Interface edits in a nanobody designed against a DUF7768 domain-containing protein

The target is a DUF7768 domain-containing protein from [Ochrobactrum] quorumnocens.

Target sequence: MDGYTILQERCNDNEQPLVIIETPYSGDVEANTAYARVGLLDSLRRGEAPIVSHLLHTQVLDNMRPDERSLGIKAGLAWYQAATKCVVYTDRGISGGTERGIDRAEQHGVAIECRWLEKNAWLAGENSEQH

Starting nanobody, numbered sequentially along the chain: QVQLQESGGGLVQPGGSLRLSCAASGLIGIILVMGWFRQAPGKEREFVAMIRWRKGITDYADSVKGRFTISRDNGKNTVYLQMDSLKPEDTAVYYCAASNVYIRGQRRPEEYDSWGQGTQVTVSS

This is the structural model for those sequences.
Amino acid sequence: MDGYTILQERCNDNEQPLVIIETPYSGDVEANTAYARVGLLDSLRRGEAPIVSHLLHTQVLDNMRPDERSLGIKAGLAWYQAATKCVVYTDRGISGGTERGIDRAEQHGVAIECRWLEKNAWLAGENSEQH
Amino acid sequence: QVQLQESGGGLVQPGGSLRLSCAASGLIGIILVMGWFRQAPGKEREFVAMIRWRKGITDYADSVKGRFTISRDNGKNTVYLQMDSLKPEDTAVYYCAASNVYIRGQRRPEEYDSWGQGTQVTVSS
């Protein structure tokens, strides 16, 4: 049984797979954050255990300070030591931050999966009630 | 969601060259990997080459290393297989494949979720 098959069996049987969500943050921060929240919800509904680093770290770090931005990026990438999958939501393109995440996933042998959210749900205001 | 269309197959003499093309359309934003497989009559579909869509990193089956080159066109969502020094044992139907998942050593057909219809390559005297 290969490592891919073993990982899938564990996720289905025992524990939700730990996934790192890659979405853009910089640029249109408000729109990117709304998008990231929809991606996070999509991952949760699939039975995954997602982490979206910029949704966490920007609550306590000032991304406008270079040293704090660097700290947040370094901490976010360190999760790839434990992740089972890197999940990329591509509707808003793939940022430099997302490329760094993909590179780090490869370094740790972590599988990468791209997803497209149907109907651009984040644009339709479907996040208004937050479930 | 992703549609793949191969072209460029044909008849060629041993030692000759041929270039296959595969155009991707549809939901192409999720593609991470594209590749080529081949199937000779009575045999299982076998890995030929793959390319990481965004990174350009390639992998080749040992049997074609040094003779075949996989590449992509940045502007056309198209992948190519340049086949040089062709041998009769290269005769097969060649299939283009794509996946929205990347894993290290992605050489098995079940690891790809989109397929073209195939194009025949025949190498004979």

All structures and outcomes described here are computed rather than measured, and real binding may differ.

I30M+V101T is predicted to destabilize the complex with the target. In the starting binder, Ile30 of CDR1 rests against target Cys114, and Val101 of CDR3 against target Glu113, both on a β-strand. Methionine is longer and more flexible than isoleucine, and threonine replaces a valine methyl with a hydroxyl. The mutant cannot be placed reliably, so its contacts are unknown, and the starting design remains the current lead.

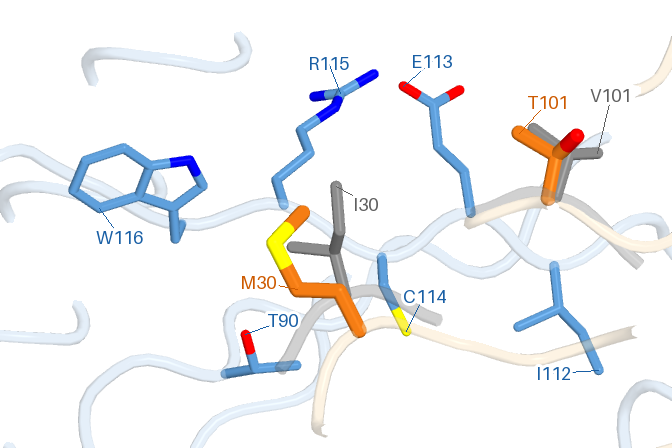
I30M+V101T near target Thr90 and Ile112 to Trp116, with old side chains gray, new ones orange and target residues blue. Only one of the repeated predictions is pictured each time, with dashes for its possible hydrogen bonds; the text counts only contacts that most of the models share.

After N100S+V101T, the binder is expected to lose affinity relative to the current lead. Binder Asn100 pairs its backbone with that of target Cys114 and also hydrogen-bonds to it through its side chain. The shorter serine may not reach as far, but the mutant has no dependable pose in which to check this.

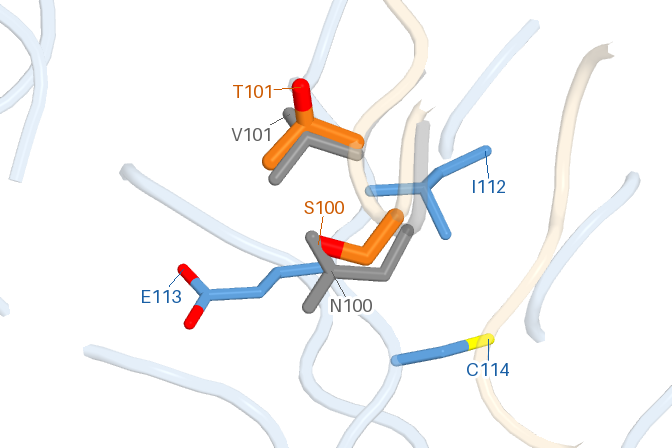
N100S+V101T beside target Ile112, Glu113 and Cys114.

In this binder, L32H+Y102I greatly reduces predicted binding. Binder Leu32 in CDR1 lies across target Ile112, Glu113 and Cys114, while binder Tyr102 in CDR3 packs against target Ile112 and shares a backbone hydrogen bond with it. The mutant's placement is uncertain. A polar histidine at a largely hydrophobic contact, the loss of the tyrosine ring, or both could be responsible.

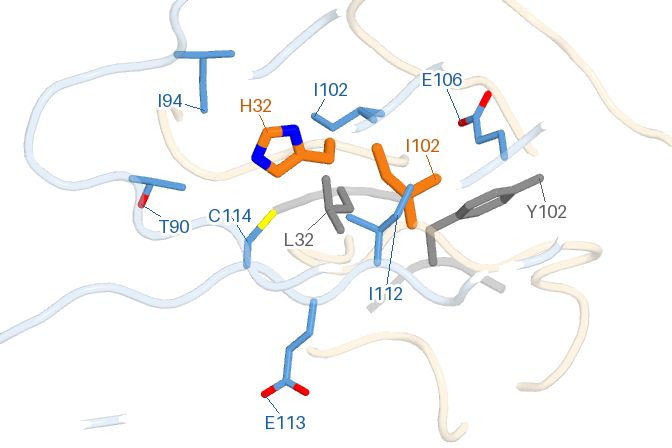
L32H+Y102I with target residues including Glu106 and Ile112 to Cys114.

I30Q+N100S strongly destabilizes the modelled complex, leaving no well-defined binding mode. Both binder positions touch target Cys114 in the current lead. Making one polar and shortening the other may weaken packing and hydrogen bonding at the same point on the strand.

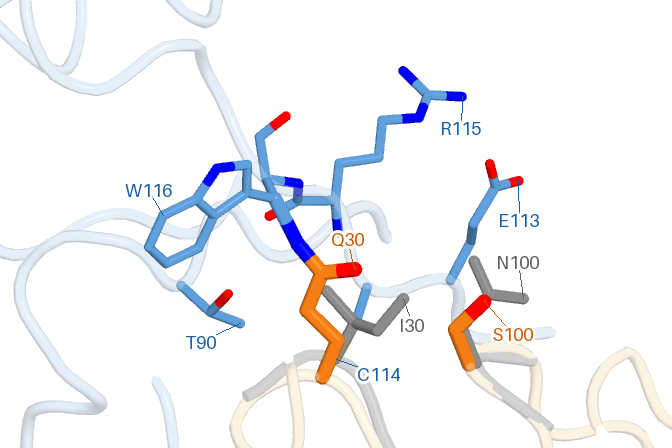
I30Q+N100S near target Thr90 and Glu113 to Trp116.

After G29S+L32R, the binder shows a large loss in predicted affinity. Binder Gly29 only grazes target Thr90, whereas Leu32 sits directly on the target strand. The new contacts cannot be assigned, though a long, charged arginine plausibly suits that surface poorly, and serine may also restrict the CDR1 backbone.

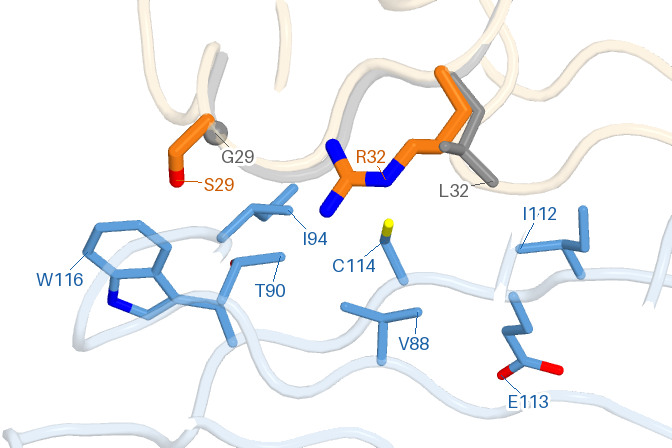
G29S+L32R laid onto the earlier design's pose, near target Thr90 and Ile112 to Cys114.

L32I boosts predicted binding, and this mutant becomes the current lead. Binder Ile32 keeps the packing against target Ile112 and Cys114 but gives up Glu113. Elsewhere, the backbone of binder Gly29 gains a hydrogen bond to target Thr90, and binder Tyr102 stops packing against target Ile112. Moving the side-chain branch toward the backbone preserves hydrophobicity and may let CDR1 settle more favorably.

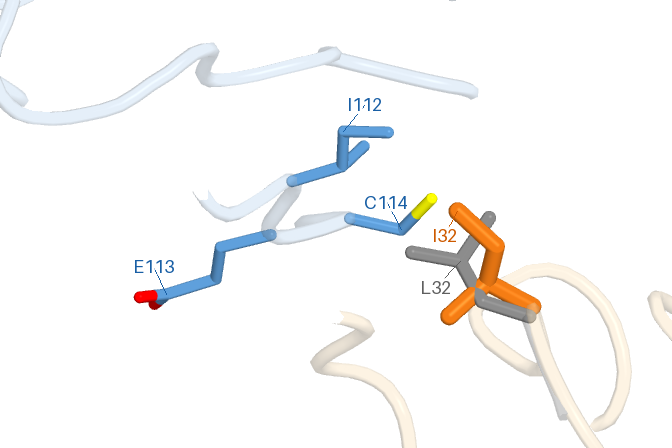
L32I beside target Ile112, Glu113 and Cys114.

V101T leaves the computed stability of the complex essentially unchanged and is not carried forward. Binder Thr101 leans on target Glu113 as valine does, and binder Tyr102 picks up a contact with target Glu106. The similar shapes of valine and threonine probably explain the tolerance. This hints that I30M and N100S drive the earlier losses seen with V101T, although those mutants lack Ile32.

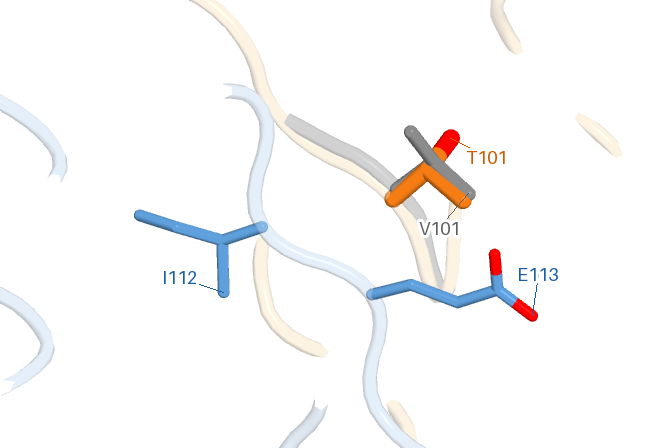
V101T beside target Ile112 and Glu113.

After L27Y+I30L, the binder is expected to have lower affinity than the current lead. Binder Leu27 packs against Trp116 in a target loop, but Tyr27 scarcely reaches it. Binder Ile30 spans target Cys114, Arg115 and Trp116, and Leu30 loses Cys114. Thinner CDR1 packing is the likely cost, even though binder Tyr102 again meets target Glu106.

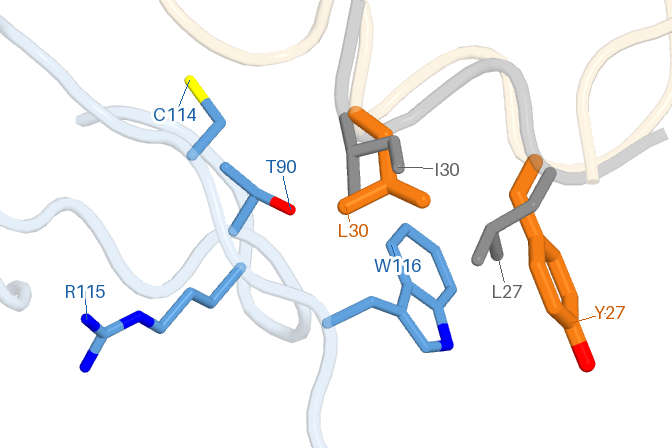
L27Y+I30L near target Thr90, Cys114, Arg115 and Trp116.

In this binder, N100H+Y102F sharply reduces modelled binding. Both positions keep their backbone pairing, with target Cys114 and Ile112 respectively. Binder His100 gains packing against target Glu113 but lacks the asparagine's side-chain hydrogen bond to Cys114. That loss may contribute, but it cannot be separated from removal of the tyrosine hydroxyl.

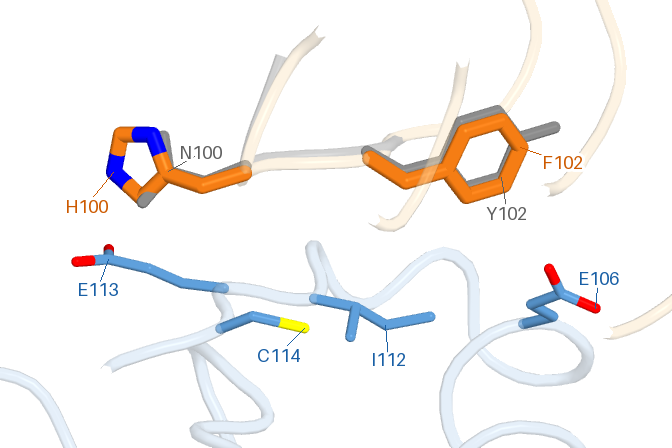
N100H+Y102F near target Glu106 and Ile112 to Cys114.

R52Y+I103F is predicted to stabilize the complex, and both edits join L32I in the current lead. In CDR2, binder Arg52 forms a salt bridge with Glu106 on a target helix, and Tyr52 replaces it with a hydrogen bond and packing. In CDR3, Phe103 covers target Ala111 as isoleucine does. Binder Arg54 shifts its packing from target Ile94 to Ile102 and adds salt bridges with target Asp103 and Glu106 to the one with Glu99, while binder Gly29 loses its bond to target Thr90. Fuller engagement of the acidic helix may explain the gain, but neither edit is tested alone.

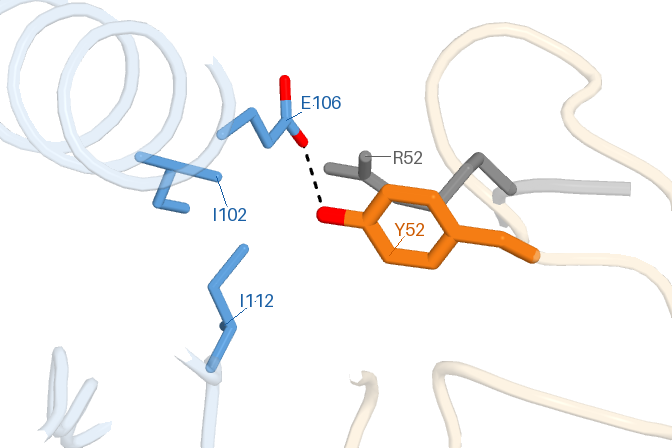
R52Y near target Ile102, Glu106 and Ile112.

After I30D, predicted affinity falls far below that of the current lead. Binder Ile30 nestles against target Cys114, Arg115 and Trp116, whereas the mutant finds no convincing pose. Despite the nearby arginine, this site appears to need hydrophobic packing, and a carboxylate would be costly to withdraw from water.

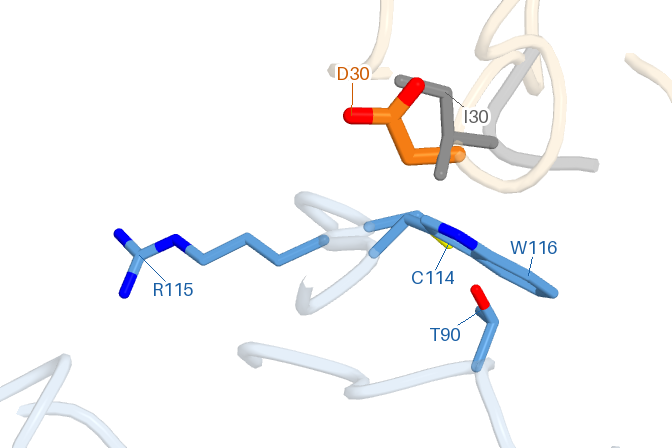
I30D near target Thr90, Cys114, Arg115 and Trp116.

In this binder, N100Y reduces computed binding. Binder Tyr100 retains the backbone pairing with target Cys114 but loses the side-chain hydrogen bond. Because this edit stands alone, it supports the inference from the serine and histidine mutants that the asparagine amide has the length and geometry to reach the target backbone.

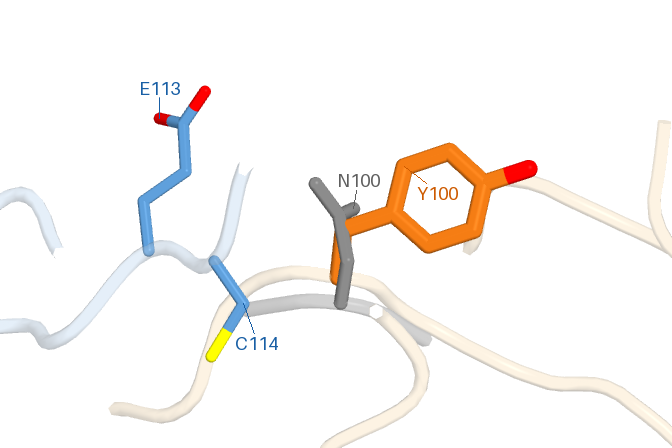
N100Y beside target Glu113 and Cys114.

Y102K is predicted to destabilize the complex severely. Binder Lys102 keeps the backbone hydrogen bond with target Ile112, and binder Arg104 gains a bond to the backbone of target His108. These contacts do not explain the loss. The tyrosine may help shape CDR3 in a way that a flexible, charged side chain cannot.

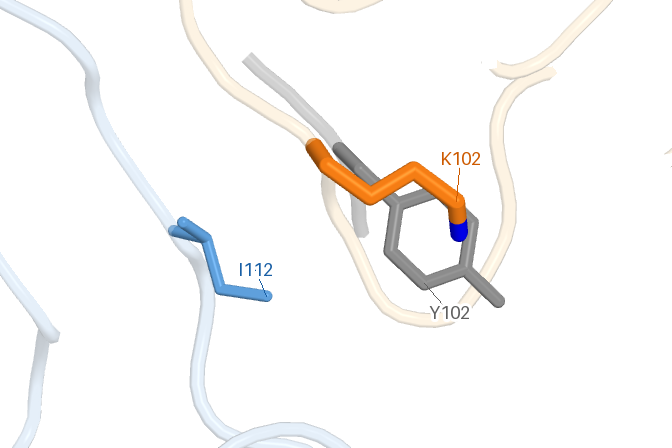
Y102K beside target Ile112.

After I30V+R54N, the binder is expected to suffer a large loss in affinity. Valine trims the binder side chain lying against target Cys114 to Trp116. Asparagine lacks the charge and reach with which binder Arg54 engages target Glu99, Asp103 and Glu106. Losing those salt bridges is a plausible cause, but the pose is unresolved and either edit could contribute.

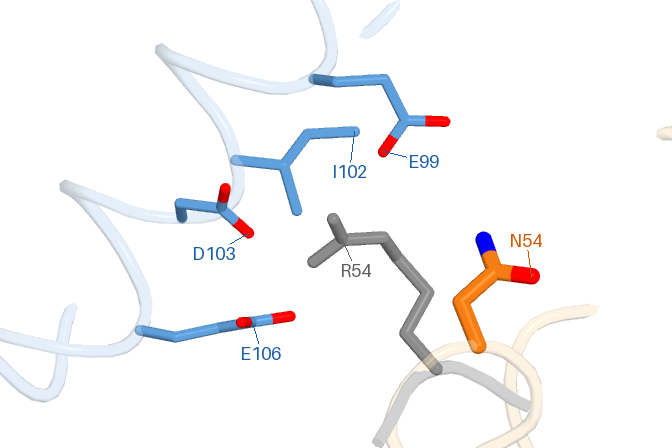
R54N laid onto the earlier design's pose, near target Glu99, Ile102, Asp103 and Glu106.

Y102R greatly reduces predicted binding. Binder Tyr102 pairs with the backbone of target Ile112, while the mutant cannot be positioned with confidence. Together with Y102K, this suggests that long, positively charged side chains do not suit this position, despite the target's acidic helix.

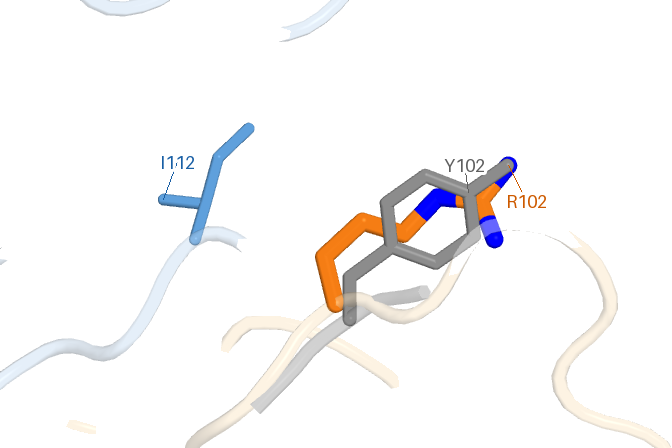
Y102R beside target Ile112.

The best design overall carries L32I+R52Y+I103F. It is predicted to bind far better than the starting nanobody, and its interface is modelled with moderate confidence.

Final sequence: QVQLQESGGGLVQPGGSLRLSCAASGLIGIIIVMGWFRQAPGKEREFVAMIYWRKGITDYADSVKGRFTISRDNGKNTVYLQMDSLKPEDTAVYYCAASNVYFRGQRRPEEYDSWGQGTQVTVSS

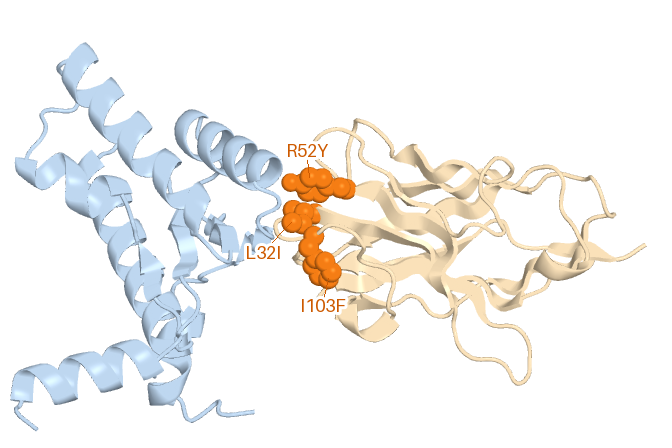
The whole final complex, with the target pale blue, the binder pale orange and side chains that differ from the start as orange spheres.

The predictions favor a binder that engages both the target strand around Ile112 to Cys114 and the acidic helix. Along the strand and out to target Trp116, they favor aliphatic CDR1 side chains of particular shapes: Leu27, Ile30 and Ile32. CDR3 pairs with the target backbone through Asn100 and Tyr102, reinforced by the asparagine amide. Binder position 101 accepts valine or threonine, and position 103 presents a hydrophobic side chain to target Ala111, with phenylalanine favored in combination with Tyr52.

At the helix, the predictions favor binder Tyr52 against target Glu106, with the positive charges of binder Arg54 and Lys55 facing the patch formed by target Glu99, Asp103 and Glu106. They disfavor a negative charge at binder position 30, a positive charge at 102 and replacements for Asn100 that forfeit its side-chain hydrogen bond. Polar residues at binder position 32 and removal of the Arg54 charge also appear unfavorable, although that evidence comes only from combined edits.